User: The target is an archaeal PadR N-terminal domain-containing transcription regulator: MNDLKIHHVFRLYTLILLQEGEKTGYEIMDRIEENIGEKPSTSFIYPFLSDLEKRSLVSVEQGGRNKKIYSLTDDGNEFASEKLNSFGEILEASIQNQVEDCEKCGCEIYSGGYDTDGETYCCKHCASA

The starting minibinder is: SRRRLIARALTRLYRIMKKAEESDDEDDKEKARYAQKLLDLLDDPDGYDFEEGVELARKVLGN

Where does it sit?

Expert: Its three helices cover a mostly helical site, including the target's V9, L12, Y13, F87, I90 and L91, with charged residues around the edge. All structures and outcomes here come from a prediction model and may not reflect real binding.

User: Binder F50, in helix 3, rests on target E89, I90 and A93, while A57 grazes I90 and S94. I claim F50H with A57N binds better. Agree or disagree?

Expert: Disagree; predicted binding is worse. N57 hydrogen-bonds to target S94, but H50 loses A93. That patch may prefer a less polar ring.

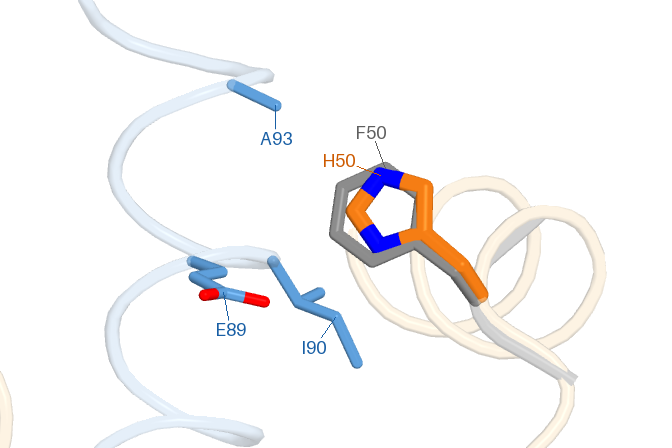
F50H beside target E89, I90 and A93, with the old binder overlaid on the new pose (old side chain gray, new orange, target blue). In every panel, a dashed line is a polar contact in that particular model; the description keeps to bonds found in a majority of the models.

User: In binder helix 1, L10 contacts target V9, L12, Y13 and F87, and Y14 hydrogen-bonds to target E38. Binder L13 and L61 make only glancing contact. How would L10F, L13K, Y14L and L61I change the interaction?

Expert: They are predicted to weaken it greatly, leaving no reliable pose. Phenylalanine may crowd leucine's pocket, though any of the substitutions could contribute.

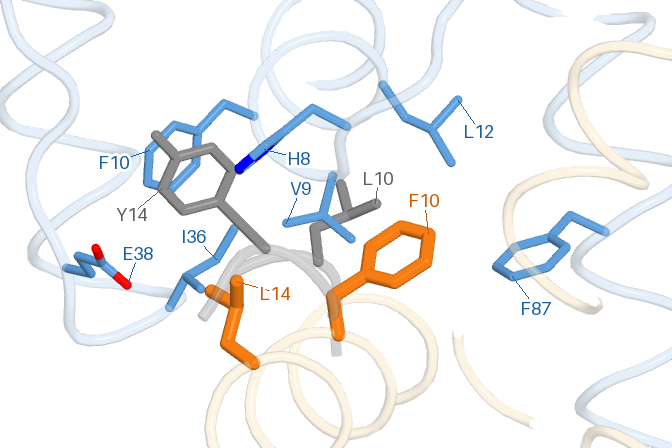
L10F and Y14L near target V9, L12, E38 and F87.

User: Binder R2 forms a salt bridge with target E92; in helix 2, Q36 touches target K5 and L42 touches F87. With R2N, L10K, Q36K and L42V, would binding get stronger?

Expert: No, it is expected to weaken sharply, with no dependable placement. Burying a charge at position 10 is one plausible cause.

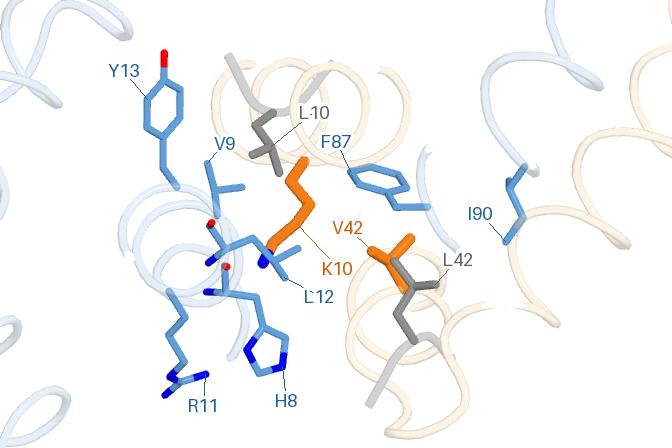
L10K and L42V overlaid on the earlier pose, near target V9, L12, Y13 and F87.

User: Binder G53 skims target I90. Do R2G, Y14I, F50Y and G53E push affinity up or down?

Expert: Far down, in the model. The binder loses R2's salt bridge and Y14's hydrogen bond, and Y50 keeps only target I90. These losses probably add up.

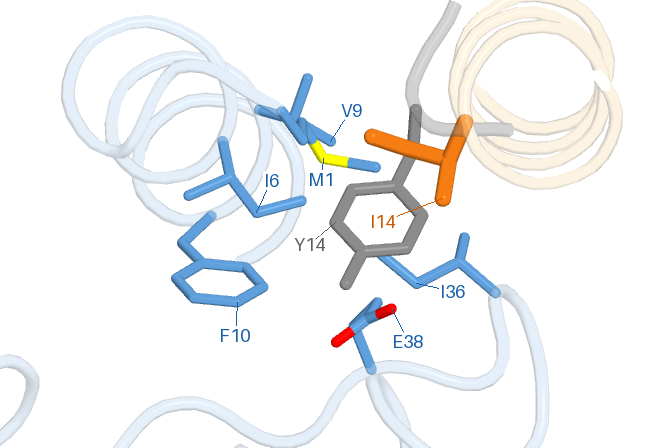
Y14I near target M1, I6, V9 and E38.

User: In helix 1, binder R3 brushes target I16 and E20, and K18 brushes I6 and E38. Would I regret ordering R3F with K18Q?

Expert: Probably; predicted binding gets worse. F3 settles against target Q19 and L84, but binder D40 loses its salt bridge to target K5. Removing positive charges near target glutamates may also cost something.

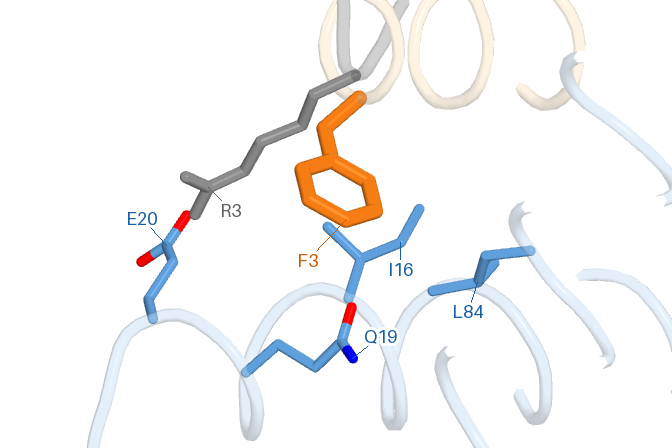
R3F near target I16, Q19, E20 and L84.

User: Binder I6 sits against target I16, L84, F87 and G88, and A9 against F87 and L91. My claim is that I6F with A9I binds better. Agreed?

Expert: No, it is modelled to bind worse. F6 loses target G88, I9 loses L91, and binder L10 slips off V9 and F87. Extra bulk seems to disrupt a close fit.

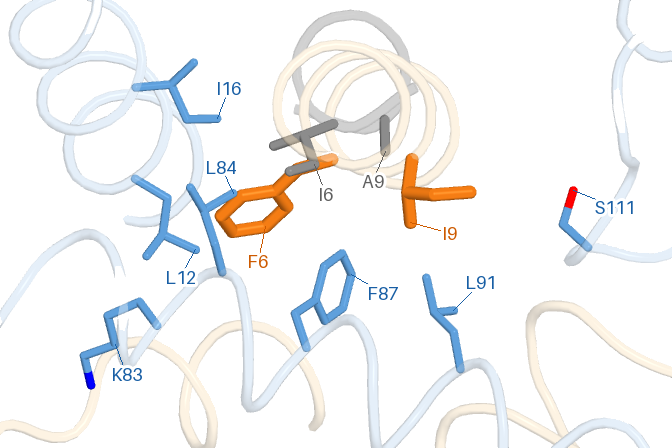
I6F and A9I near target I16, L84, F87 and L91.

User: Binder A7 touches target Y13, M17 touches K5, and the loop residue G62 grazes Q98. What would R3M, A7R, M17Y and G62N do to the interaction?

Expert: They should strengthen it, by prediction, making this the current lead. M3 meets target I16, R7 forms a salt bridge with E20, Y17 covers K5, I6 and V9, and N62 hydrogen-bonds to S94. Broader coverage of the rim probably helps, though the credit cannot be divided.

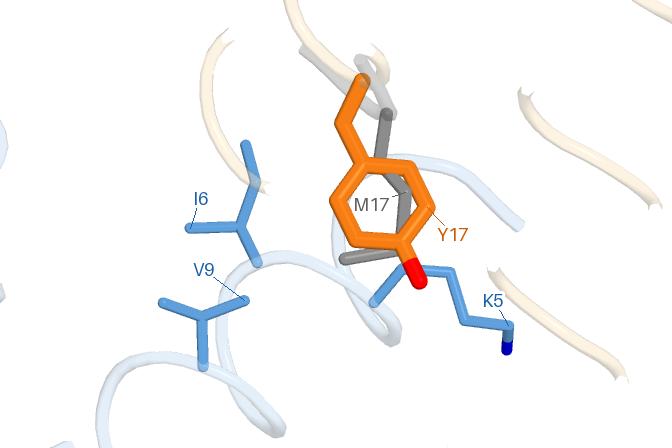
M17Y against target K5, I6 and V9.

User: The current lead's R7 pairs with target E20, and its A57 only skims I90 and S94. Would R7Q with A57I make binding stronger?

Expert: No, the model has it weakening instead. I57 reaches target F87, I90, L91 and S94, but Q7 lacks the salt bridge. The added packing apparently cannot compensate, or is itself too tight.

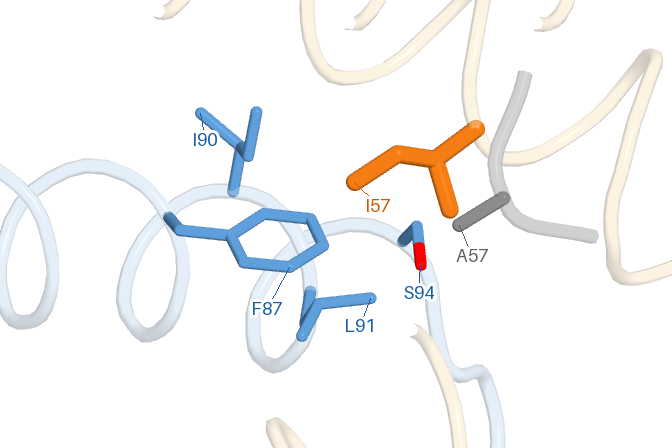
A57I among target F87, I90, L91 and S94.

User: Binder L5, in helix 1, lies on target L91 and E92, and F50 retains its original partners. Is affinity up or down with L5W and F50N?

Expert: Predicted affinity is down steeply. W5 shifts to target I95, and N50 scarcely reaches I90. Both hydrophobic anchors seem to be compromised.

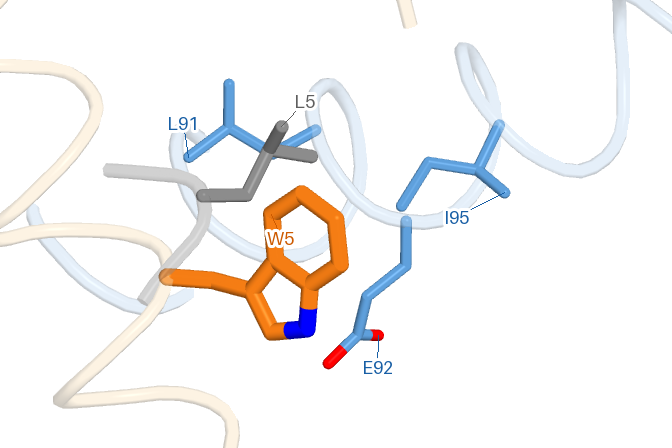
L5W near target L91, E92 and I95.

User: Binder R2 bonds with target N85 and E92, while L61, in helix 3, brushes L91. Is R2V with L61E an order I'd regret?

Expert: Probably, since computed binding worsens. V2 touches target G88 and E92 but cannot form arginine's polar bonds, and E61 gains no firm partner, which could explain the decline.

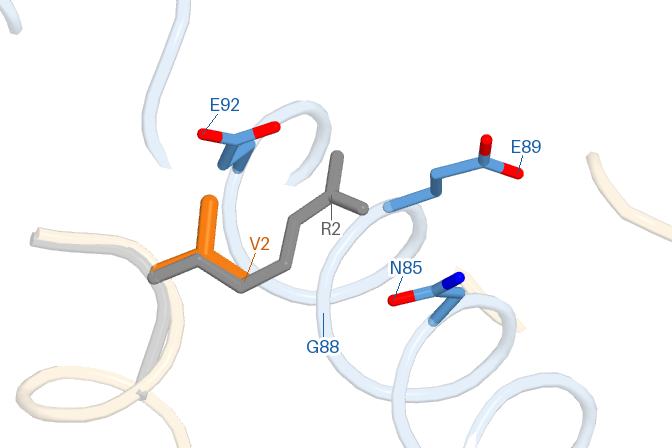
R2V near target N85, G88 and E92.

User: Binder L10 still fills its pocket, and D40 now just grazes target H8. I say L10S with D40A beats the current lead. Do you agree?

Expert: I disagree; it is expected to bind worse. S10 keeps only target Y13, and A40 has no steady contact. Small, polar serine likely leaves the pocket underfilled.

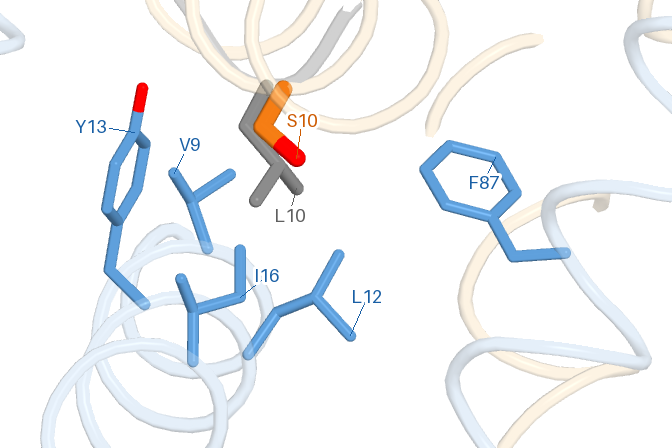
L10S near target V9, L12, Y13 and F87.

User: Binder L5 leans on target L91 and E92, L42 on S86 and F87, and F50 on E89, I90 and A93, while E21 brushes N2. How would L5A, E21N, L42I and F50Y affect binding?

Expert: The prediction is that they weaken it. A5 hardly reaches target L91, N21 makes no steady contact, I42 loses S86, and Y50 loses A93. Thinner packing is the likely reason.

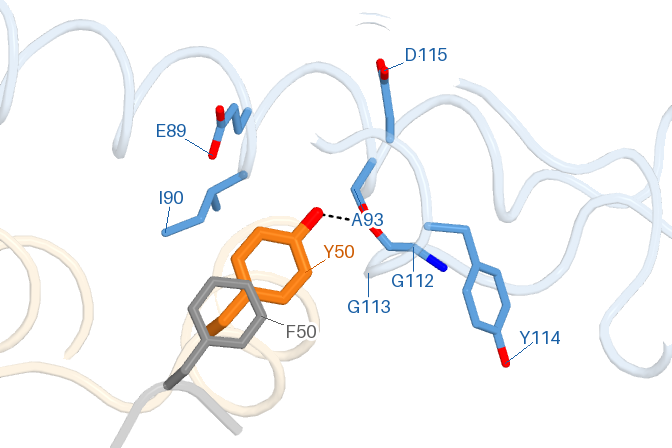
F50Y near target E89, I90 and A93.

User: Binder Y17 covers target K5, I6 and V9, and R2, L10 and G53 keep their partners. If the binder carried R2K, L10D, Y17W and G53L, would it bind more strongly?

Expert: No, predicted binding is far weaker, and no pose is trustworthy. Aspartate in the hydrophobic pocket is a suspect, though it is not tested alone.

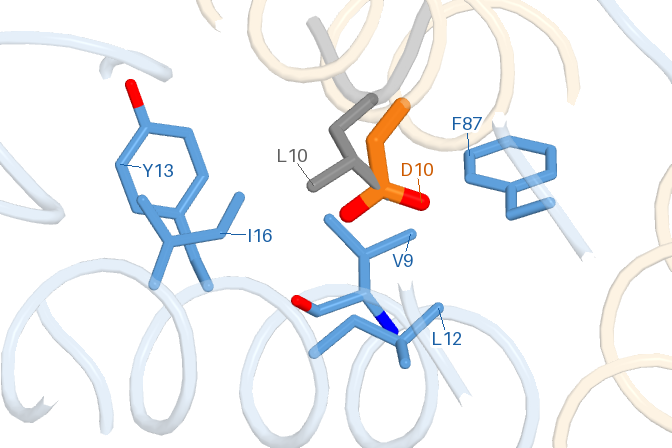
L10D overlaid on the earlier pose, near target V9, L12, Y13 and F87.

User: Binder T11 hydrogen-bonds to the backbone of target N35, and Y14 contacts I36 and E38. Which way do T11V and Y14H move affinity?

Expert: Up, the model says, so this becomes the current lead. H14 keeps the hydrogen bond to target E38 and adds contact with I6, while V11 gives up its bond and lightly touches N35 and I36. The smaller ring may fit better, but neither substitution is isolated.

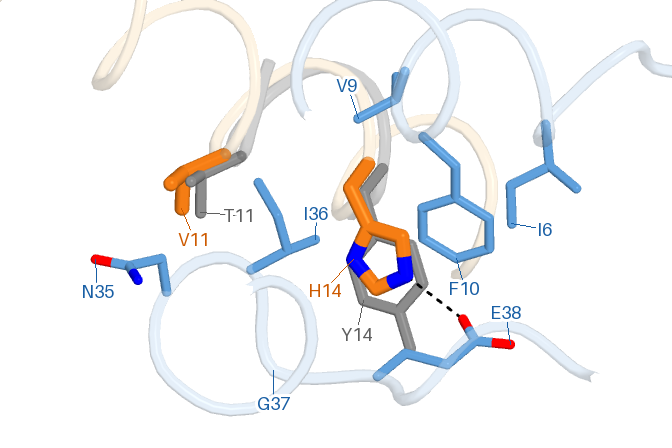
Y14H and T11V near target I6, N35, I36 and E38.

User: Binder L13 grazes target V9 and F87, and G53 grazes I90. Would I regret L13I with G53A?

Expert: No, predicted binding improves, and both carry into the current lead. I13 packs against target V9 and A53 against I90, although binder Y48 loses S86. These modest changes may close small gaps, and alanine also favors a helix.

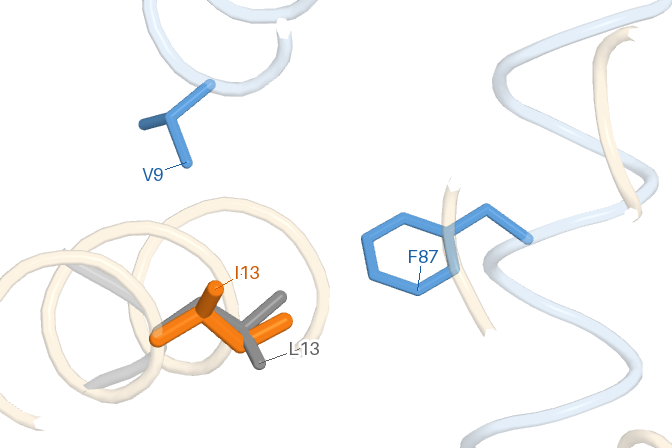
L13I beside target V9 and F87.

User: Binder R2 and L5 both contact target E92, L38 touches F87, and V54 lies on I90, A93 and S94. I claim R2V, L5Y, L38A and V54N give a better binder. Agree or disagree?

Expert: Disagree; predicted binding is much worse, without a credible pose. Removing a salt bridge while disturbing hydrophobic packing on every helix may be too much.

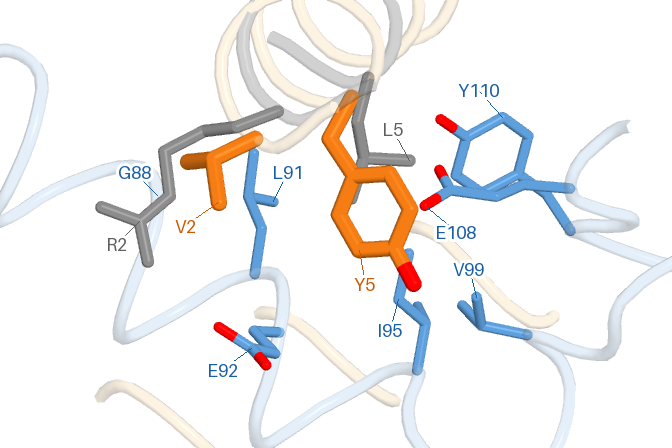
L5Y and R2V near target G88, L91, E92 and I95.

User: Which design is best overall?

Expert: The one carrying R3M, A7R, T11V, L13I, Y14H, M17Y, G53A and G62N, with a confidently modelled interface and far better predicted binding than the start: SRMRLIRRALVRIHRIYKKAEESDDEDDKEKARYAQKLLDLLDDPDGYDFEEAVELARKVLNN

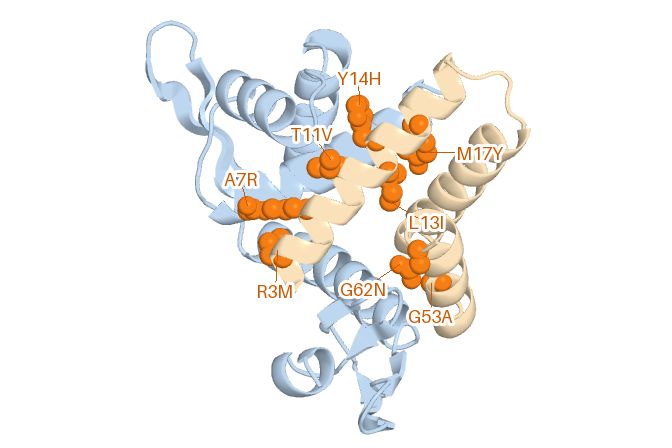
The final complex, with the target pale blue, the binder pale orange and the substituted side chains as orange spheres.

User: What does this target want from a binder?

Expert: The predictions favor a closely fitted hydrophobic core. Binder L10 fills the pocket of target V9, L12, Y13 and F87, supported by L5, I6, A9, I13, L38 and L42. Binder F50, A53 and V54 cover target I90.

At the rim, they favor arginines at binder positions 2 and 7 for target E92 and E20, a hydrogen-bonding ring at 14 for E38, and tyrosine at 17 over K5, I6 and V9.

They disfavor charged, polar or larger residues at binder position 10, extra bulk at 6 and 9 together, and replacing L5 or F50. Every design combines substitutions, so these individual preferences remain inferences.